# An antibody Fv against a bacterial S24/S26A/S26B/S26C peptidase

Target: MATVTFDPDCSMDLNLELIKRPASTFFMRAAGTSMTGAGIYPEDILIVDRSLEATDRKVIIAIVNGELTVKRLRLKDGRAFLVAENEGYPPIEITGHMEFAVWGVVTYVVHSV

Starting Fv, each chain numbered sequentially: VH: QVQLVQSGAEVKKPGSSVKVSCKASGGTIRFAEISWVRQAPGQGLEWMGWINAVAGKTNYAQKFQGRVIITADESSNTAYMELNSLKSEDTAVYYCAKEQPIPSITPRGLSIYTFGIWGQGTMVTVSS VL: DIVLTQTPLSLPVSLGDQASISCRSSQSLLRSNGNNYLHWYLQKPGQSPKLLIYKASNRASGVPDRFSGSGSGTDFTLKISRVEAEDLGVYFCSQIGYGLYMTFGAGTKLELK

The two are predicted to dock like this:
Amino acid sequence: MATVTFDPDCSMDLNLELIKRPASTFFMRAAGTSMTGAGIYPEDILIVDRSLEATDRKVIIAIVNGELTVKRLRLKDGRAFLVAENEGYPPIEITGHMEFAVWGVVTYVVHSV
Amino acid sequence: QVQLVQSGAEVKKPGSSVKVSCKASGGTIRFAEISWVRQAPGQGLEWMGWINAVAGKTNYAQKFQGRVIITADESSNTAYMELNSLKSEDTAVYYCAKEQPIPSITPRGLSIYTFGIWGQGTMVTVSS
Amino acid sequence: DIVLTQTPLSLPVSLGDQASISCRSSQSLLRSNGNNYLHWYLQKPGQSPKLLIYKASNRASGVPDRFSGSGSGTDFTLKISRVEAEDLGVYFCSQIGYGLYMTFGAGTKLELK
């Protein structure tokens, strides 16, 4: 059973709370369904910070072969994988033959209900 | 393999404007910040601002806020820096520099913030 | 704003000497991920700057191992173990802040005695 409580600060400025570094913060619209298991749905607003380094288990925006994609980064034993949060999408191992770069780290999702 | 080629030298009068171009080849500017950095004769490097072309987002150094306009045209793969209300102290070489990702799949993590690709520089001389 | 102070401003050397250049930051450049976001560039006469060292101690591609960077927090050092003629020029330290803005030290001119 879900439980709710009040935020102790009754006055909240979402820019101040969610955007720690405005100059390096970018907003994107999610497309597709590869991240629904992480609560990211088509048309959600992704808050992306390009000043952060990607680490294991972060949701990132990656450049893969000239295209932007949103995935979870997994780093294991010197290997890196882009993992969807949807069973219908297999993991992609990042190899030295791929055009790959981290574009930014997703810090928040804004989902309309 | 990415190269940045800038427009040629310019001589300008005080109070006028200059627009320097920075054309990329061997790679797209779409995803990266393109920074502009200037160097007055015999002086150090001074960052002016950047643009991220795909997002259309800019960030200007406080000193240049209100005088500098940085734009990008993805179709021509070119960034531009326009500096208005020129003064003699604006005499400098103007460089564009592109962010280059440094991929690291090792425990060091992944970094995207170095400016390893620089244009050749554009001399702008402001004199009456 | 973060201020970077380089010393010395001029460093006369003989070929084969060791060289050491200091950069002090007005604020810590150590982030919570354990990385120091301090970078080193070399500008040879008549040329644009080239990246030598990123994140305090990592050599950029193609940079000889005679170049090394060290330091943490506010104090950083670039060392050249055996100066060669092609190493002459002006060395700049630089930082990229969380807002993706850059600042530069004033530069250190490495020149022949």

Every structure and binding effect here is a computational prediction, not a measurement.

## The aromatic contacts and their neighbours

Is the effect of swapping heavy proline 101 to isoleucine and light tyrosine 98 to glycine positive, negative or null? Strongly negative, by prediction. Heavy Pro101 rests on target Ala101, while light Tyr98 lies against target Arg21 and hydrogen-bonds through its backbone to Ser24 and Ser51. The design has no reliable pose. Both swaps may loosen their loops, so the starting Fv remains the parent sequence.

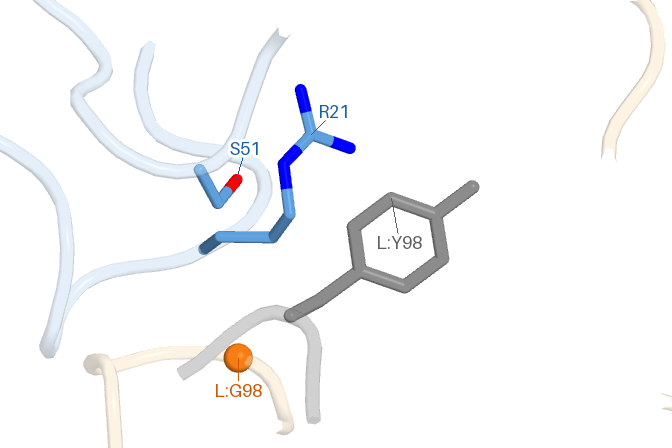
Light tyrosine 98 to glycine on the parent's pose, old side chain gray, new residue orange, and target Arg21 and Ser51 blue. These views use one predicted model apiece and draw its polar contacts as dashes; the text goes by what most predictions agree on, which may be fewer bonds.

Would you expect heavy phenylalanine 31 to methionine, with heavy leucine 110 to phenylalanine, to destabilise the complex? Yes, it is likely much less stable. Heavy Phe31 covers target Ile63, Gly66 and Leu68 and makes a backbone hydrogen bond to Trp103. Heavy Leu110 nestles among target Leu73, Phe100 and Val102. The swaps stay hydrophobic, yet placement becomes uncertain, suggesting that shape matters.

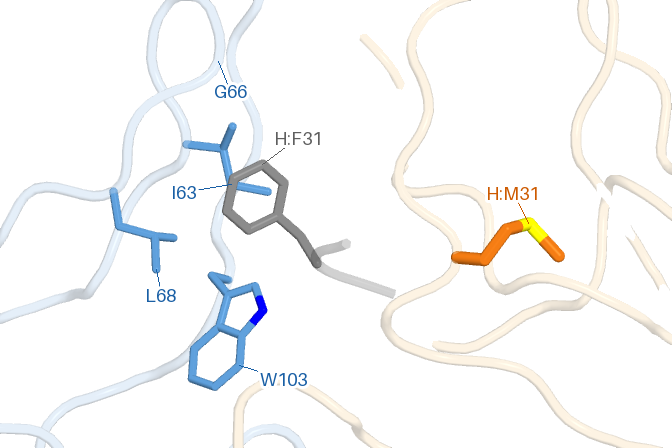
Heavy phenylalanine 31 to methionine on the parent's pose, with target Ile63, Gly66, Leu68 and Trp103.

Does heavy asparagine 52 to phenylalanine, with light glycine 99 to tyrosine, weaken or strengthen association? It weakens it sharply in the model. Heavy Asn52 sits against target Phe26, and light Gly99 grazes target Ala23 and Ser24. No dependable pose emerges, perhaps because one ring or both lack room.

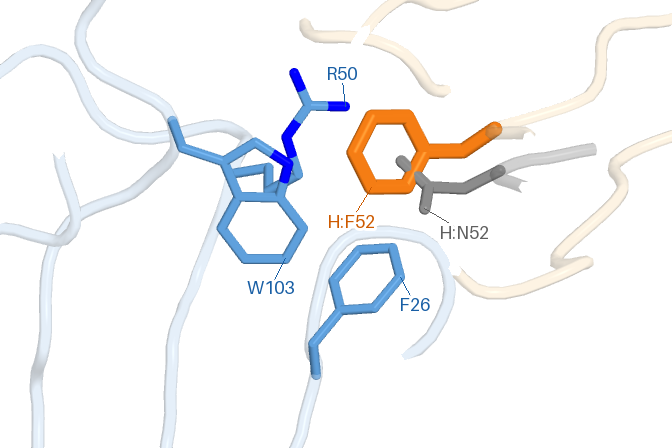
Heavy asparagine 52 to phenylalanine, with target Phe26, Arg50 and Trp103.

How is binding affected by heavy phenylalanine 31 to tryptophan and light leucine 100 to isoleucine? Negatively, the prediction says, though less drastically. Tryptophan enlarges the ring facing target Ile63 and Leu68, and isoleucine moves the branch of a side chain touching target Ser24, Arg50 and Ser51. Either could spoil the fit, but the pose is too doubtful to tell.

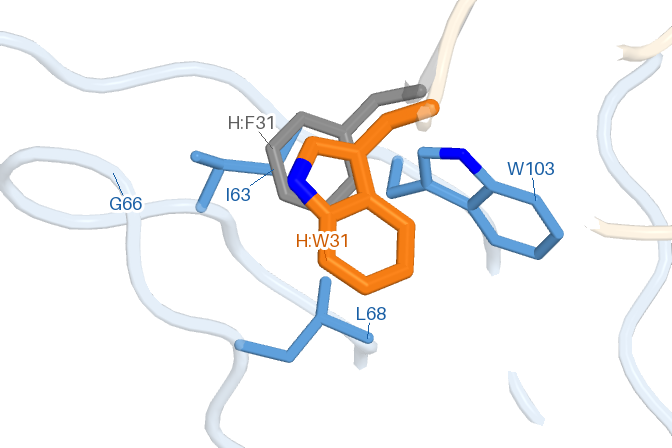
Heavy phenylalanine 31 to tryptophan, with target Ile63, Gly66, Leu68 and Trp103.

Does heavy alanine 55 to serine, with heavy isoleucine 112 to valine, improve binding? No, a large regression is predicted. Serine brings a hydroxyl to a nonpolar contact with target Phe26, and valine shortens a side chain resting on target Arg50 and Val102. Both may cost packing, though no trustworthy pose confirms it.

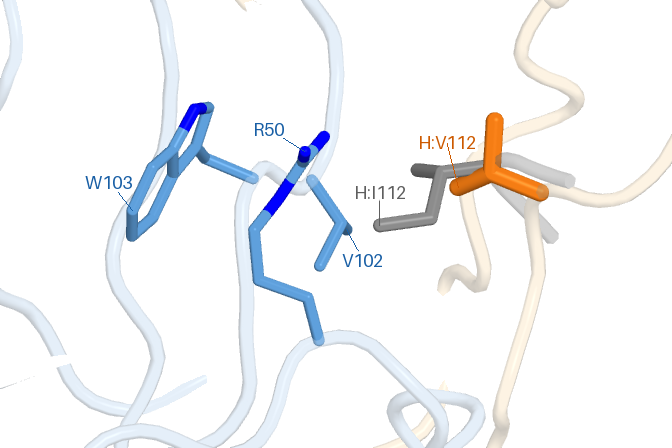
Heavy isoleucine 112 to valine on the parent's pose, with target Arg50, Val102 and Trp103.

## Heavy positions 31 and 101 and the light loops

Might heavy proline 101 to tyrosine, with light asparagine 33 to glycine, make a weaker binder? Not weaker; it is predicted to be stronger. Where proline meets only target Ala101, tyrosine spans Phe100, Ala101 and Val102, a nonpolar stretch suited to a broad ring. Light Gly33 hydrogen-bonds target Glu53 through its backbone, replacing the asparagine's bond. Light Arg31 and Asn35 close on that glutamate, although light Lys55 loses its salt bridge to it and heavy Tyr113 its hydrogen bond to target Arg50. Both swaps enter the parent sequence.

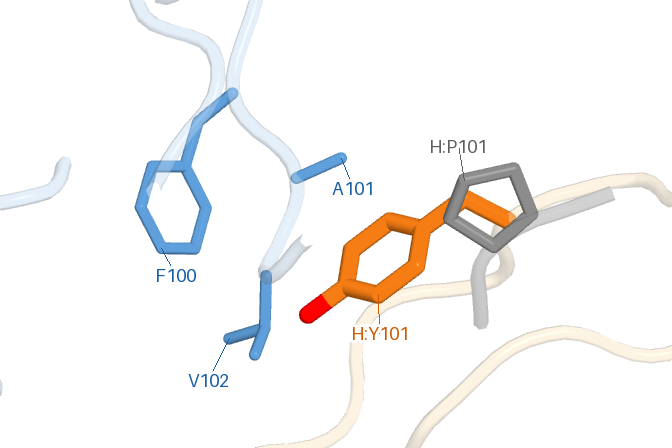
Heavy proline 101 to tyrosine, with target Phe100, Ala101 and Val102.

Is the effect of heavy phenylalanine 31 to lysine and light glycine 33 to asparagine positive, negative or null? The computed effect is heavily negative, and the pose uncertain. The starting Fv tolerates this asparagine beside target Glu53, so suspicion falls on the charge brought to hydrophobic target Ile63 and Leu68.

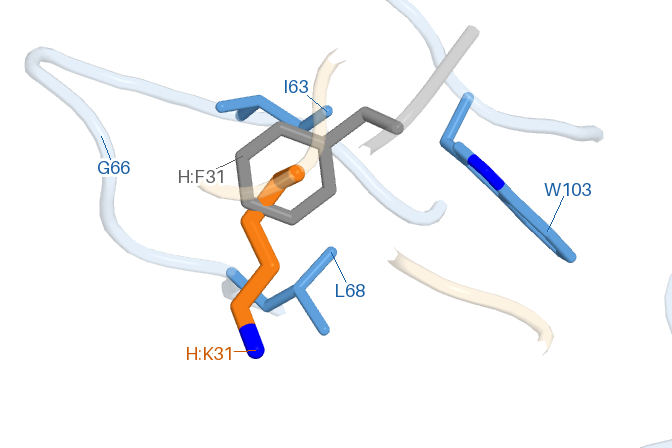
Heavy phenylalanine 31 to lysine, with target Ile63, Gly66, Leu68 and Trp103.

Would you expect heavy phenylalanine 31 to isoleucine, with heavy tyrosine 101 to valine, to destabilise the complex? Yes, severely, according to the model, which cannot place the design securely. Short branched side chains probably cover less of target Leu68 and the Phe100–Val102 stretch than the rings do.

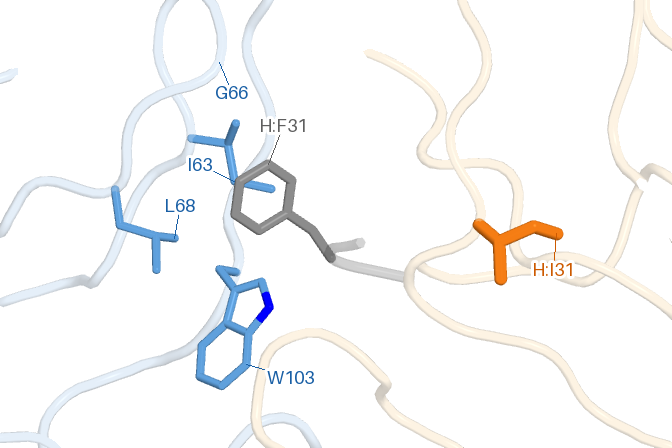
Heavy phenylalanine 31 to isoleucine on the parent's pose, with target Ile63, Gly66, Leu68 and Trp103.

Does heavy glycine 109 to aspartate, with light leucine 100 to proline, weaken or strengthen association? Predicted association is far weaker, with no convincing pose. Aspartate puts charge where glycine skims target Ala54, Thr55 and Leu75. Proline replaces a leucine leaning on target Ser51 and may distort its loop.

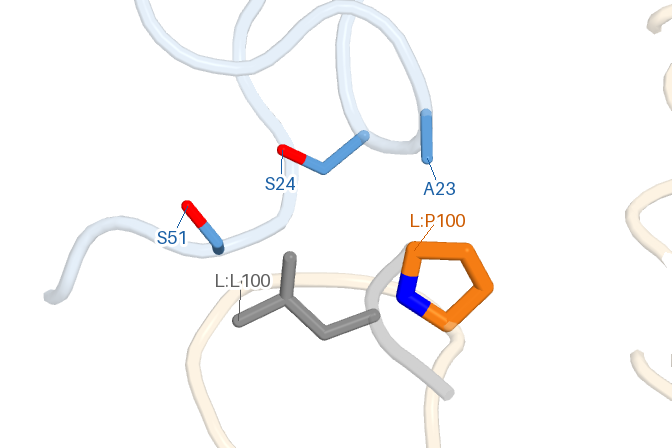
Light leucine 100 to proline on the parent's pose, with target Ala23, Ser24 and Ser51.

How is binding affected by heavy phenylalanine 31 to isoleucine and light tyrosine 98 to leucine? Very negatively, in the model. The rings against target Leu68 and Ser51, respectively, disappear, and the pose is again unreliable. Every design replacing heavy Phe31 fares worse, though always with a second swap.

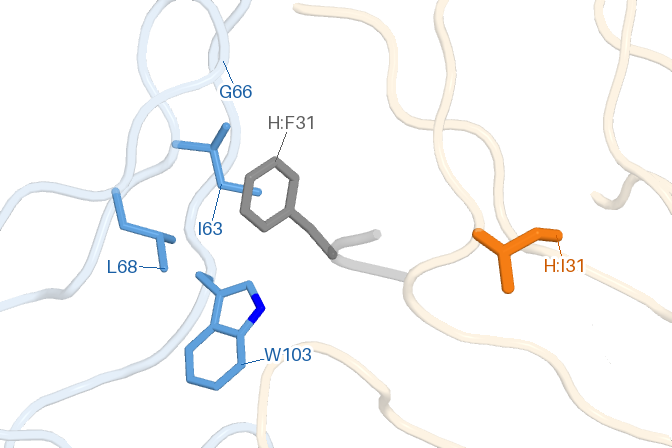
Heavy phenylalanine 31 to isoleucine on the parent's pose, beside target Ile63, Gly66, Leu68 and Trp103.

## The third heavy loop and first light loop

Does heavy isoleucine 112 to tyrosine, with light arginine 31 to histidine, improve binding? No; predicted binding is about the same, and the parent sequence stands. Heavy Ile112 by now only brushes target Leu52, and tyrosine finds no lasting partner. Histidine gives up the arginine's backbone-directed hydrogen bond to target Ser51 and its packing on Glu53, so those contacts seem dispensable here.

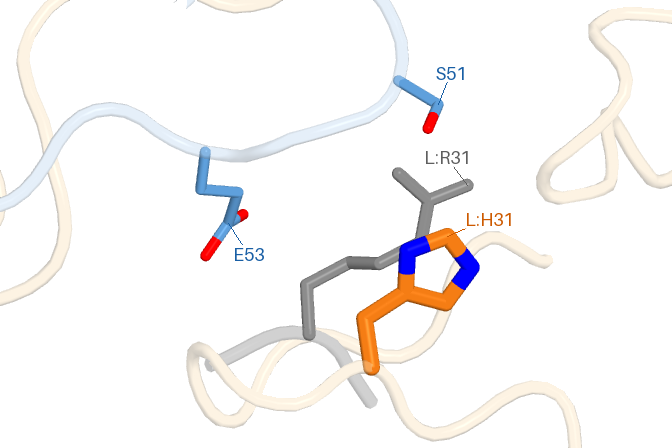
Light arginine 31 to histidine, with target Ser51 and Glu53.

Could you tell me whether heavy leucine 110 to valine, with heavy tyrosine 113 to glutamine, makes a weaker binder? Stronger, in fact, by prediction. Valine keeps the backbone hydrogen bond to target Ala54 and the packing on Val102, while releasing Leu73 and Phe100. Glutamine, like the tyrosine, hardly reaches target Arg50. Heavy Tyr101 gains a hydrogen bond to the target Val102 backbone, and heavy Ile112 settles on target Ser51, though heavy Phe31 leaves target Gly66. Smaller side chains may let the loop seat better. The parent sequence takes both swaps.

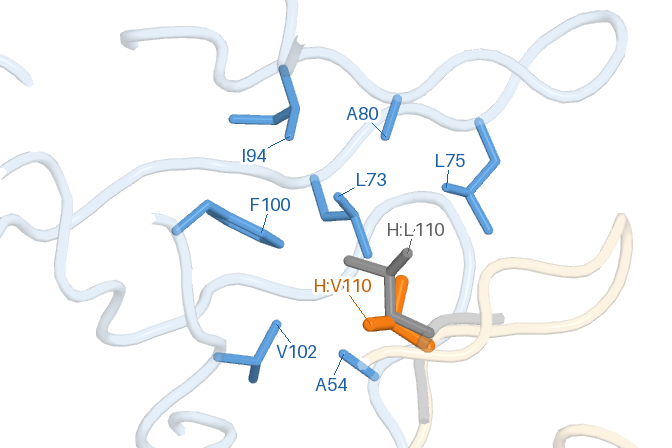
Heavy leucine 110 to valine, with target Ala54, Leu73, Phe100 and Val102.

Is the effect of heavy isoleucine 105 to leucine and light tyrosine 37 to valine positive, negative or null? Markedly negative, as computed. Either heavy side chain merely grazes target Gly78 and Ala80. Light Tyr37, however, both hydrogen-bonds and packs against target Glu53, and valine does neither, making it the likelier cause. Light Arg31 also loses its bond to target Ser51, and a new one from heavy Tyr101 to target Arg50 does not compensate.

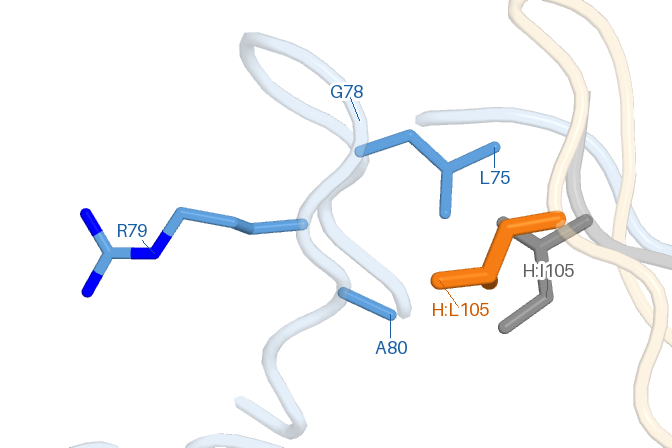
Heavy isoleucine 105 to leucine, with target Leu75, Gly78, Arg79 and Ala80.

Would you expect heavy tyrosine 101 to glycine, with light glycine 34 to serine, to destabilise the complex? Yes, it is likely destabilised. Heavy 101 loses its packing on target Ala101 and Val102 and its hydrogen bond to the latter. Light 34 loses only a faint touch on target Glu53, so the missing ring probably matters more.

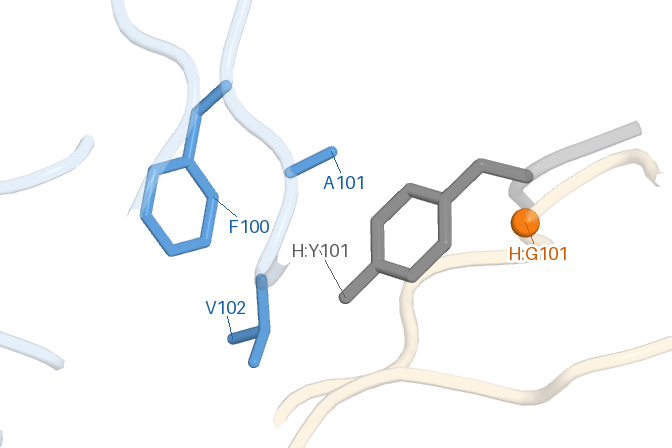
Heavy tyrosine 101 to glycine, with target Phe100, Ala101 and Val102.

Does heavy arginine 108 to isoleucine, with light glycine 34 to tyrosine, weaken or strengthen association? It strengthens it in the model. The arginine only skirts target Ala54–Asp56 and Leu75, whereas isoleucine forms a backbone-to-backbone hydrogen bond with Asp56. Heavy Ala32, Ile105 and Val110 gain packing on target Phe100, Ala80 and Leu73, respectively, suggesting a closer fit. Heavy Tyr101 and light Gly33 lose their hydrogen bonds, and light Tyr34 has no steady contact to explain its role. Both swaps are kept.

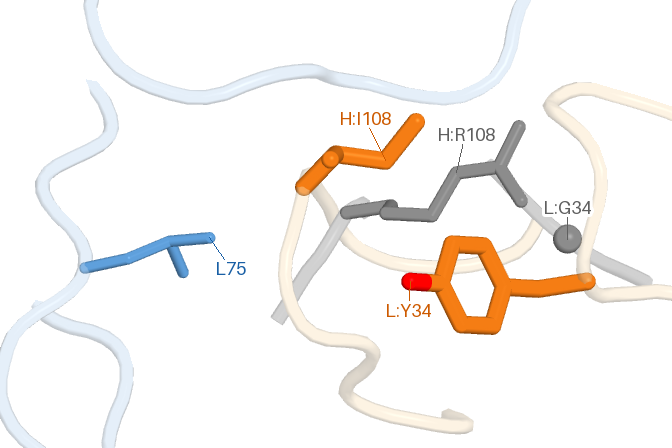
Heavy arginine 108 to isoleucine and light glycine 34 to tyrosine, with target Leu75.

## The whole interface

The best design carries heavy Tyr101, Ile108, Val110 and Gln113 with light Gly33 and Tyr34. It is predicted to bind far better than the start, with moderate confidence in its interface.

Final Fv: VH: QVQLVQSGAEVKKPGSSVKVSCKASGGTIRFAEISWVRQAPGQGLEWMGWINAVAGKTNYAQKFQGRVIITADESSNTAYMELNSLKSEDTAVYYCAKEQYIPSITPIGVSIQTFGIWGQGTMVTVSS VL: DIVLTQTPLSLPVSLGDQASISCRSSQSLLRSGYNNYLHWYLQKPGQSPKLLIYKASNRASGVPDRFSGSGSGTDFTLKISRVEAEDLGVYFCSQIGYGLYMTFGAGTKLELK

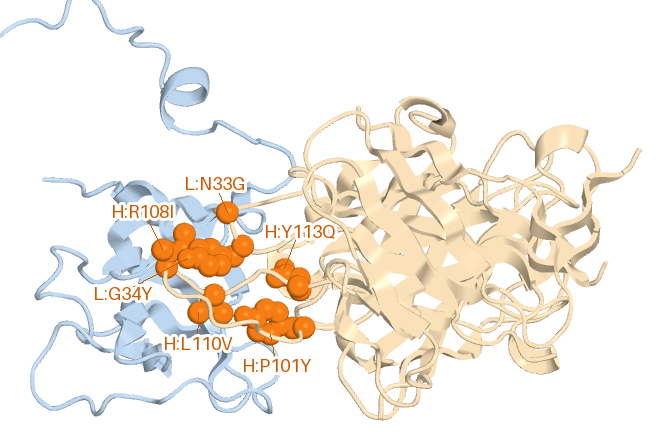
The final complex, with the target pale blue, the binder pale orange and changed side chains as orange spheres.

What does this target want? Since swaps come in pairs, individual preferences are inferences. The predictions favor phenylalanine at heavy 31 over target Ile63 and Leu68, tyrosine at heavy 101 along target Phe100–Val102, and tyrosines at light 37 and 98 against target Glu53 and Arg21. They favor compact hydrophobic residues at heavy 108 and 110, whose backbones pair with target Asp56 and Ala54, and leucine at light 100.

Heavy Glu33 and Glu99, never swapped, form salt bridges with target Arg50, while heavy Trp50, Asn52, Ala55 and Lys57 surround target Phe26. The predictions argue against removing the contacting rings, bringing charge to hydrophobic patches, or adding bulk at heavy 52, heavy 110 or light 99.